# Fitting an antibody to a Fis-like protein

How can an antibody grip a surface that mixes charged, polar and greasy side chains? Charges brought out of water need partners, while hydrophobic groups need a close fit. The site here, on a putative Fis-like DNA-binding protein from Burkholderiales, poses both problems across its helices and loops.

Target: MKTDQDLSKCVRSSLENYFGHSGSDKIEGVWDMVMSCVEKAMLEVVMDKCHDNQTKAAQLLGITRNTLKKKLINHKLIGNHE

Starting antibody Fv: VH: QVQLQESGPGLVAPSQSLSITCTVSGFSLTRYDINWVRQPPGKGLEWLGMIISDGTTDYNSALKSRLSISKDNSKSQVFLKMNSLHTDDTARYYCARSGVISMDYWGQGTTLTVSS VL: DIVLTQSPASLSASVGETVTITCRASGNVDGFLAWYQQKQGKSPQLLVYYADHLLDGVPSRFSGSGSGTQYSLKINSLQPDDFGSYYCQHEYTAPYTFGGGTKLEIK

The predicted pose of the binder on its target:
């Protein structure tokens, strides 16, 4: 899968641009910012592909159902909002 | 709208088997898990088991040898079977869905009385 | 199996008081802890999931907290509608056991 190189370039470009615009501003929380953004996007795509089937999505992601549940809750991806 | 409804025999003699059907609407059994919970008169809630979206089941450890949960996704039905009934099995039996959120929708429950 | 010990088993309080119900797990449940309210003759109703997430539509005077093996449900400014029974339940590893319950009576 060639996406590892494409993803790496995207993250690099985004961060270089972010640091460039920040100048001397205080920069913190970069790890959580980047990982949370990537994680949310990945979860949205996978859950849609799996039609909200948590077991199938967890298998595709290579994580446990409990781990997936934590991540979905943390990103407020809880199905219909009620 | 999400709904769950239990349907069972009401009165059963000891040593016989129980079969309760949970009929659901407003959601798909391929997206949500279904739990079975019972409550003896005047007592607390007891989790009996569940069937998850892929058909895998888990059961209450003490009751495992007597329980079977299955479903028919196309009919939107989940089935609880319990063998070798005792008077102690007298309770209200609920089905409830869960998923990312815990058990957010419950049926009204159906009462089983086991009486000689 | 993880056993949940709720305390107190029963509690009397006046309207306007703040009450706290506790749930202790015999092993780590990693935040997979829910709270249910059950009124006489009715089905249980979910209040809190994943330890501290309030279900939409539940009044904000309810709050959950805790981690690991220790969890609490707090009801601020108790209302007449809040009396009934309260149960904790974990969903960490099957079997997904319930606590023994707490009966809340309004003085």
């Amino acid at each position: 899968m060639k996406t590892d190189q494409d993803l790496s370039k995207c993250v690099r470009s985004s961060l270089e641009n972010y640091f460039g615009h920040s100048g001397s501003d205080k920069i913190e929380g970069v790890w959580d910012m980047v990982m949370s953004c990537v994680e949310k996007a990945m979860l949205e795509v996978v859950m849609d592909k799996c039609h909200d089937n948590q077991t199938k999505a967890a298998q595709l992601l290579g994580i446990t159902r409990n781990t997936l549940k934590k991540k979905l809750i943390n990103h407020k991806l809880i199905g219909n909002h009620e | 709208q999400v709904q769950l409804q239990e349907s069972g025999p009401g009165l059963v003699a000891p040593s016989q088997s129980l079969s309760i059907t949970c009929t659901v609407s407003g959601f798909s059994l391929t997206r949500y898990d279904i739990n079975w919970v019972r409550q003896p008169p005047g007592k607390g809630l007891e989790w009996l088991g569940m069937i998850i979206s892929d058909g895998t089941t888990d059961y209450n450890s003490a009751l495992k040898s007597r329980l079977s949960i299955s479903k028919d996704n196309s009919k939107s039905q989940v089935f609880l079977k319990m063998n070798s009934l005792h008077t102690d099995d007298t309770a209200r039996y609920y089905c409830a869905r869960s998923g990312v959120i815990s058990m957010d929708y419950w049926g009204q429950g159906t009462t089983l009385t086991v009486s000689s | 199996d993880i056993v949940l010990t709720q305390s107190p088993a029963s509690l009397s309080a006046s309207v306007g008081e703040t009450v706290t119900i506790t749930c202790r797990a015999s092993g780590n449940v990693d935040g997979f802890l829910a709270w249910y309210q059950q009124k006489q003759g009715k089905s249980p109703q979910l209040l809190v999931y994943y330890a501290d997430h309030l279900l939409d539509g539940v009044p904000s005077r309810f709050s959950g907290s805790g981690s690991g093996t220790q969890y609490s449900l707090k009801i601020n400014s108790l209302q007449p509608d809040d009396f009934g029974s309260y149960y904790c339940q974990h969903e960490y590893t099957a079997p997904y056991t319930f606590g023994g319950g707490t009966k809340l009576e309004i003085k």

HC and LC mark heavy- and light-chain residues, numbered sequentially along each chain; unprefixed residues belong to the target. Every structure and outcome here is computed, and none is measured. Each design modifies the incumbent, the best so far, initially the starting antibody.

## HC D33->H + HC I101->K + LC Y50->S + LC D56->L

What follows from changing both chains at once? Predicted affinity decreases sharply. HC D33 had formed a salt bridge with R65, HC I101 lay against I78, and LC Y50 against K70 and I73; LC D56 had no stable contact. The variant has no reliable pose, and no single substitution can be blamed.

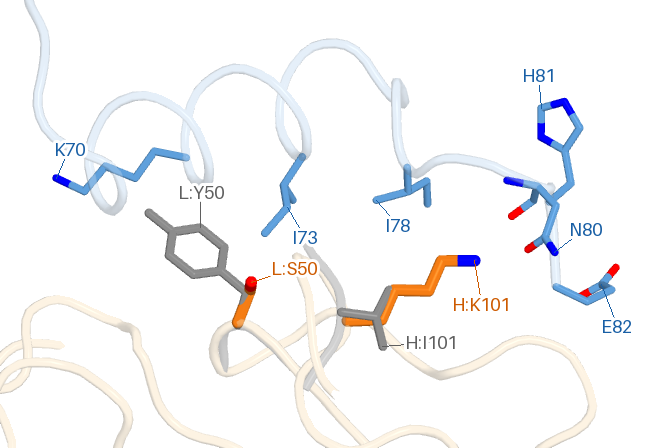
LC Y50->S and HC I101->K overlaid on the incumbent's pose near K70, I73 and I78, with old side chains gray, new ones orange and target residues blue. Dashes in these pictures mark polar contacts in a single prediction; the discussion ignores those that don't recur across predictions.

## HC T30->L + HC R31->K + HC S53->R + LC Y49->F

How does a design centred on CDR-H1 and CDR-H2 fare? Predicted binding is much weaker. In the incumbent, the HC T30 backbone and HC S53 hydrogen-bond to N53, HC R31 pairs with D52, and framework LC Y49 touches I73. Arginine near R65 could be repelled, but the variant's placement is too uncertain to tell.

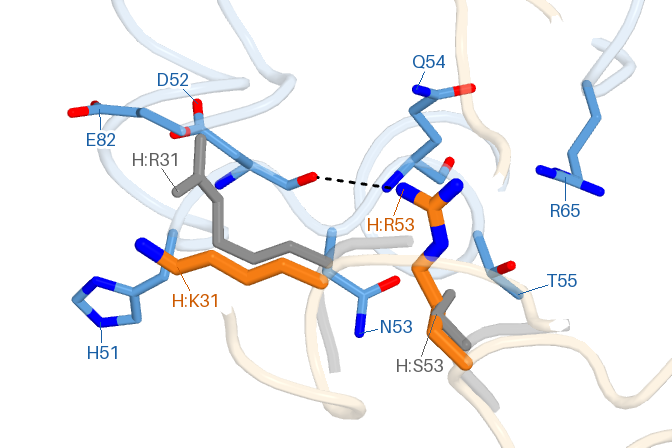
HC S53->R and HC R31->K with D52, N53 and R65.

## HC D33->F

Can an aromatic ring replace this CDR-H1 acid? The design is expected to be a weaker binder. Aspartate paired with R65, whereas phenylalanine is bulky and uncharged, and no convincing pose emerges. This isolated substitution suggests that the salt bridge, or aspartate's compact fit, matters.

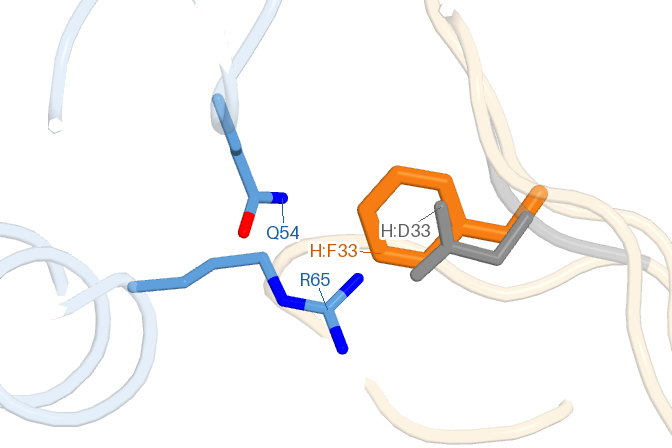
HC D33->F with Q54 and R65.

## LC Y50->D

What does an acid do in CDR-L2? Predicted affinity decreases. Tyrosine rested against K70 and I73; aspartate instead hydrogen-bonds to T55 and pairs with R65, with the antibody docked differently. Those polar contacts apparently do not repay the loss of the original arrangement.

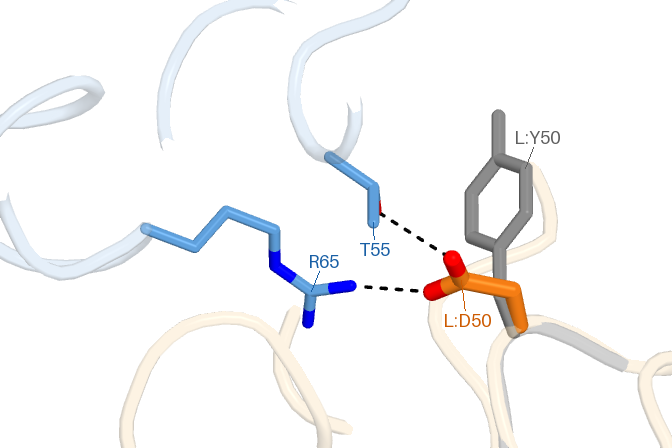
LC Y50->D with T55 and R65, the old binder superposed on the new pose.

## HC D33->T + HC I52->E + HC D54->T + LC E91->R

What if the charges are redistributed? A large decrease in predicted affinity follows. Threonines replace the acid paired with R65 and the one lying against T55. HC I52 had only grazed T55 and R65, and LC E91 grazed N66. Without a dependable pose, nothing shows the new glutamate taking over at R65.

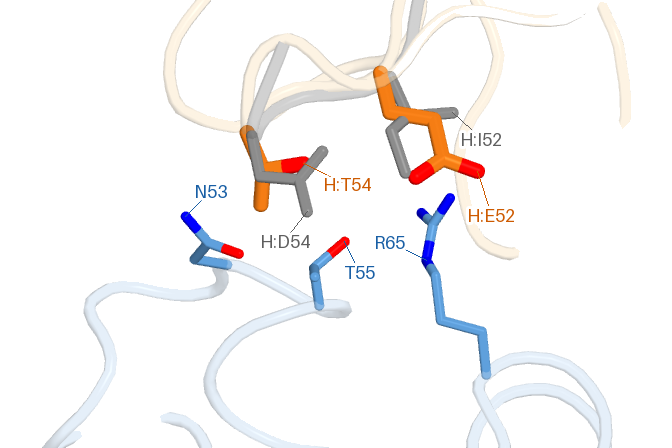
HC D54->T and HC I52->E overlaid on the incumbent's pose near N53, T55 and R65.

## HC T30->I + HC D33->E + LC Y49->F + LC Y50->I

How do these substitutions, several of them conservative, add up? The expected result is a far weaker binder, with no settled pose. Glutamate keeps the charge facing R65 but lengthens its reach. Both tyrosines against I73 change too, as does the residue whose backbone bonds to N53, so the cause stays unresolved.

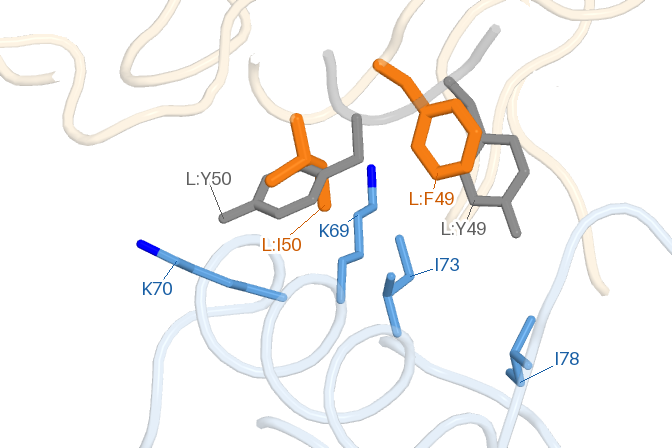
LC Y50->I and LC Y49->F with K70, I73 and I78.

## HC D33->G + HC I52->V + LC F32->Y + LC Y50->F

What about smaller HC side chains and exchanged LC aromatics? Predicted binding is much weaker, and docking is uncertain. Glycine cannot pair with R65, and valine shortens a marginal neighbour. The rings, formerly against N66, K69, K70 and I73, merely gain or lose a hydroxyl, but their effects cannot be separated out.

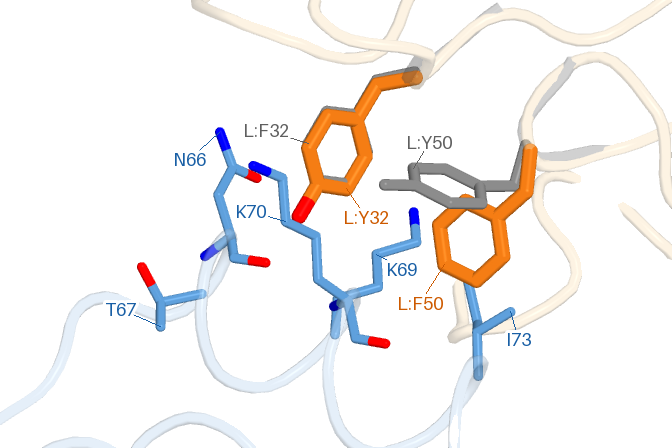
LC F32->Y and LC Y50->F overlaid on the incumbent's pose near N66, K69, K70 and I73.

## HC S53->K + LC F32->Y + LC D56->E + LC Y92->F

How does a CDR-H2 lysine fare alongside subtle LC changes? Predicted affinity decreases greatly, leaving no trustworthy pose. LC D56 had no steady partner, and LC Y92 bonded to N66 through its backbone, which phenylalanine retains. Lysine replacing the serine at N53, or a hydroxyl crowding LC F32's site, could be responsible.

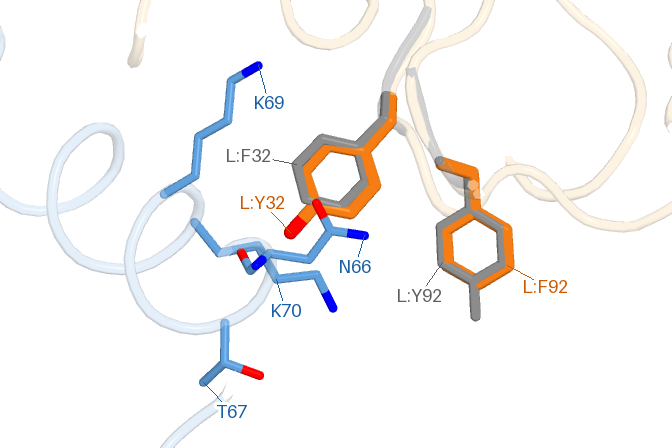
LC F32->Y and LC Y92->F overlaid on the incumbent's pose near N66, K69 and K70.

## HC I52->L

Does the branching of this CDR-H2 side chain matter? Predicted affinity is essentially unchanged. Isoleucine skimmed T55 and R65, while leucine sits more fully against R65. The closer contact brings no evident benefit, and isoleucine stays.

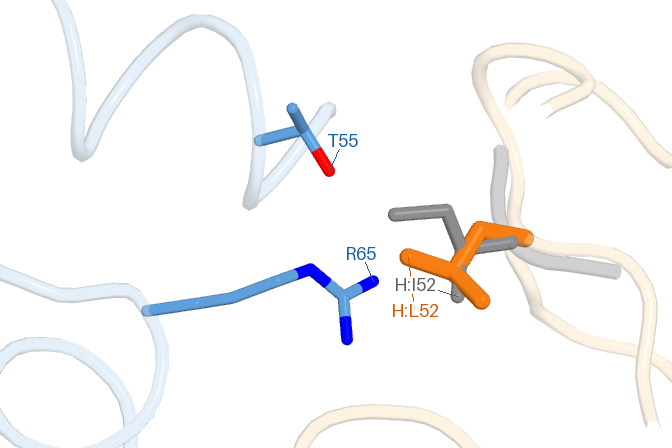
HC I52->L with T55 and R65.

## HC S53->D

What happens when this CDR-H2 serine becomes an acid? Predicted binding is stronger. Serine hydrogen-bonded to N53. Aspartate rests against N53, hydrogen-bonds to the backbone of Q54 and T55 and to the T55 side chain, and forms a salt bridge with R65. Elsewhere, LC Y49 gains contact with I78.

A short carboxylate probably suits this spot because it can accept backbone hydrogen bonds while balancing the arginine, which the lysine and arginine tried here cannot. This design becomes the incumbent.

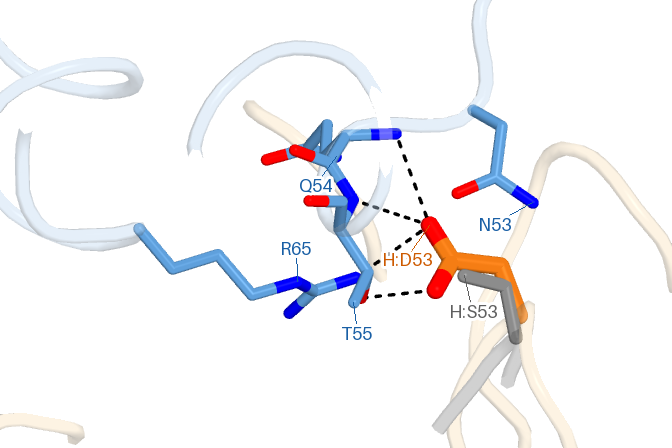
HC S53->D with N53, Q54, T55 and R65.

## HC R31->K

Are the two bases interchangeable in CDR-H1? Predicted affinity holds about level. Arginine touched H51, bonded to its backbone and paired with D52. Lysine gives up H51 but pairs with D52 and E82, apparently an even trade. The incumbent keeps arginine.

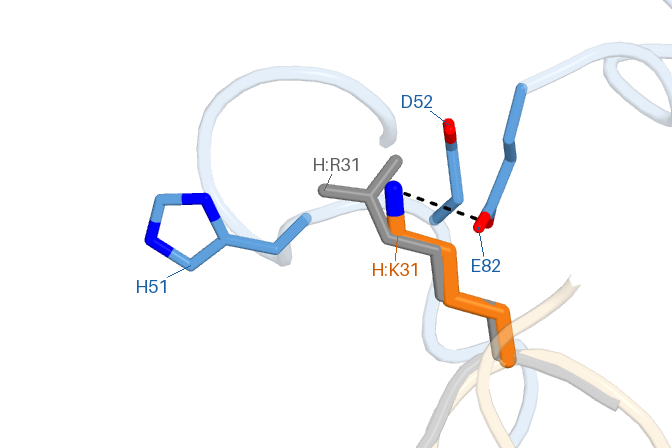
HC R31->K with H51, D52 and E82.

## HC D53->G + HC V100->I + LC Y50->R + LC Y92->S

What comes of altering four loops together? This is expected to be a much weaker binder, and it cannot be placed reliably. Glycine removes the carboxylate serving Q54, T55 and R65. Isoleucine adds bulk against L72, I73 and I78, arginine brings like charge toward K70, and serine replaces the residue bonded to N66. Any of these might contribute.

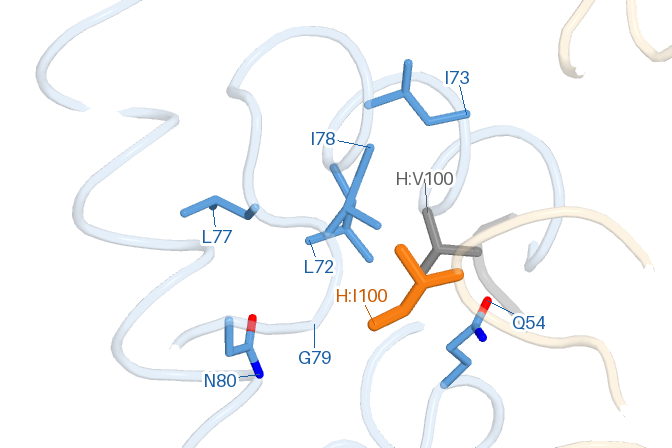
HC V100->I overlaid on the incumbent's pose near L72, I73 and I78.

## HC R31->Y

Does tyrosine suit this CDR-H1 position? Predicted binding is weaker. The ring still touches H51, but the backbone hydrogen bond and the D52 salt bridge disappear. Since lysine also lost that hydrogen bond without penalty, positive charge is the likelier requirement.

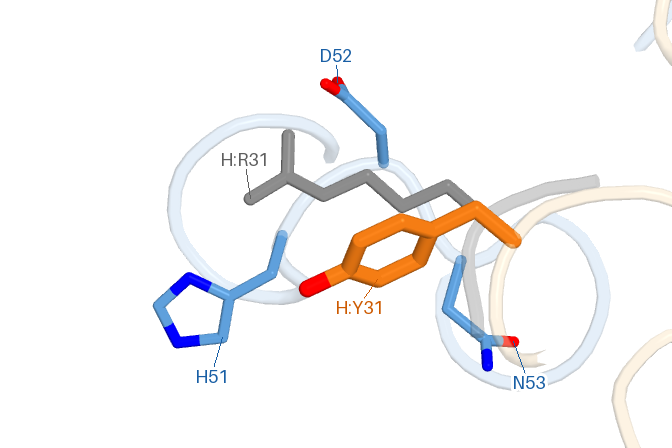
HC R31->Y with H51, D52 and N53.

## HC I52->E + LC F32->S + LC H53->L + LC E91->L

What if polar and hydrophobic side chains trade roles? Predicted affinity decreases steeply, with no clear pose. Serine removes the ring against N66, K69 and K70, a plausible cost. However, leucine also replaces the histidine on I73, and the slight contacts of HC I52 and LC E91 change with them.

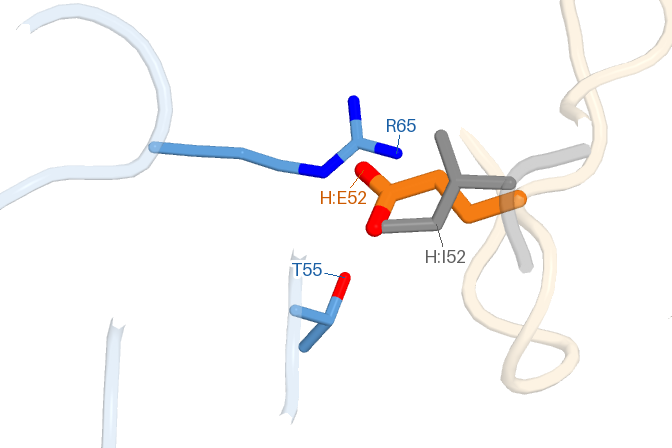
HC I52->E overlaid on the incumbent's pose near T55 and R65.

## HC R31->K + HC D54->G + HC D58->G + LC E91->D

How does lysine fare with two glycines and a shorter CDR-L3 acid? Predicted affinity increases. HC K31 trades H51 for a salt bridge with E82 and still touches D52. HC G54 only brushes N53 and T55, where aspartate lay against T55, and HC D53 gains contact with Q54. HC position 58 remains without a steady partner, and LC D91 skims N66 as glutamate did.

Lysine alone made no difference, and the contacts do not clearly explain the gain. The glycines might let CDR-H2 settle, but no design isolates them. All four substitutions enter the incumbent.

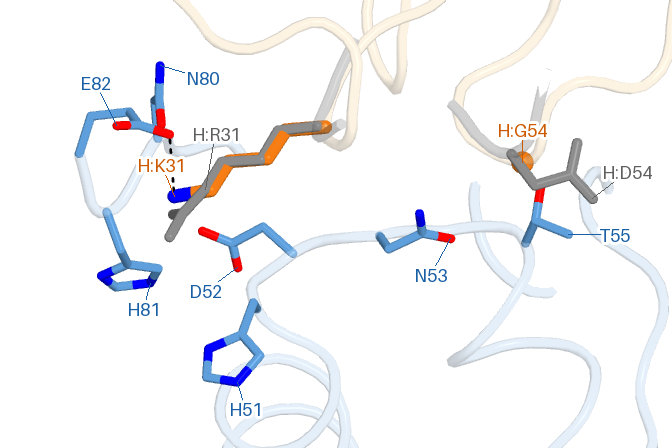
HC R31->K and HC D54->G with D52, N53, T55 and E82.

## HC T30->E

What does an acid contribute at this CDR-H1 position? Predicted binding stays about the same. Both residues hydrogen-bond to N53 through their backbone, which probably explains the indifference. Threonine stays.

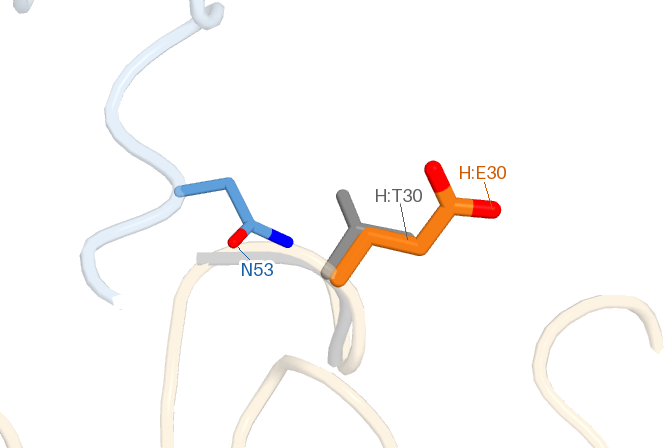
HC T30->E with N53.

## What this target wants

The best design carries HC R31->K + HC S53->D + HC D54->G + HC D58->G + LC E91->D. Its predicted binding is far stronger than the starting antibody's, though confidence in the modelled interface is moderate.

Final antibody: VH: QVQLQESGPGLVAPSQSLSITCTVSGFSLTKYDINWVRQPPGKGLEWLGMIIDGGTTGYNSALKSRLSISKDNSKSQVFLKMNSLHTDDTARYYCARSGVISMDYWGQGTTLTVSS VL: DIVLTQSPASLSASVGETVTITCRASGNVDGFLAWYQQKQGKSPQLLVYYADHLLDGVPSRFSGSGSGTQYSLKINSLQPDDFGSYYCQHDYTAPYTFGGGTKLEIK

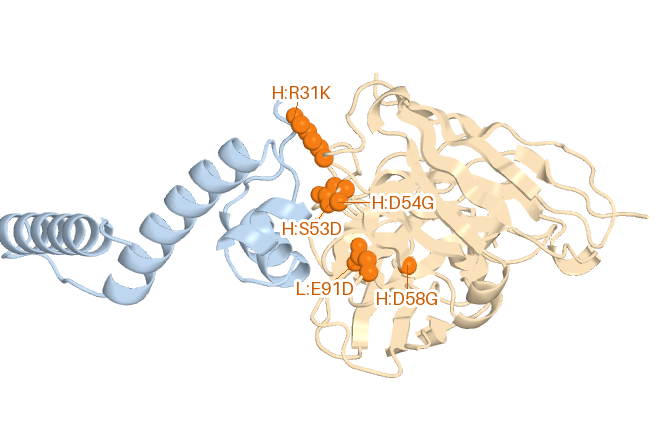
The whole final complex, target pale blue and binder pale orange, with side chains that differ from the start as orange spheres.

The predictions favor aspartates at HC 33 and HC 53 around R65, the latter also bonding to Q54 and T55, and a base at HC 31 facing D52 and E82. They favor keeping tyrosine at LC 50 against K70 and I73. HC 30 tolerates glutamate, and HC 52 leucine.

Other contacts persist without being tested singly. Hydrophobic HC V100 and HC I101, with LC Y49 and LC H53, cover the L72, I73 and I78 patch. LC F32 lies against N66, K69 and K70, LC D30 pairs with K70, and the backbones of HC G99 and LC Y92 bond to K69 and N66.

The predictions disfavor phenylalanine at HC 33, tyrosine at HC 31 and aspartate at LC 50. More tentatively, they argue against bases at HC 53 and against replacing several well-matched contact residues at once.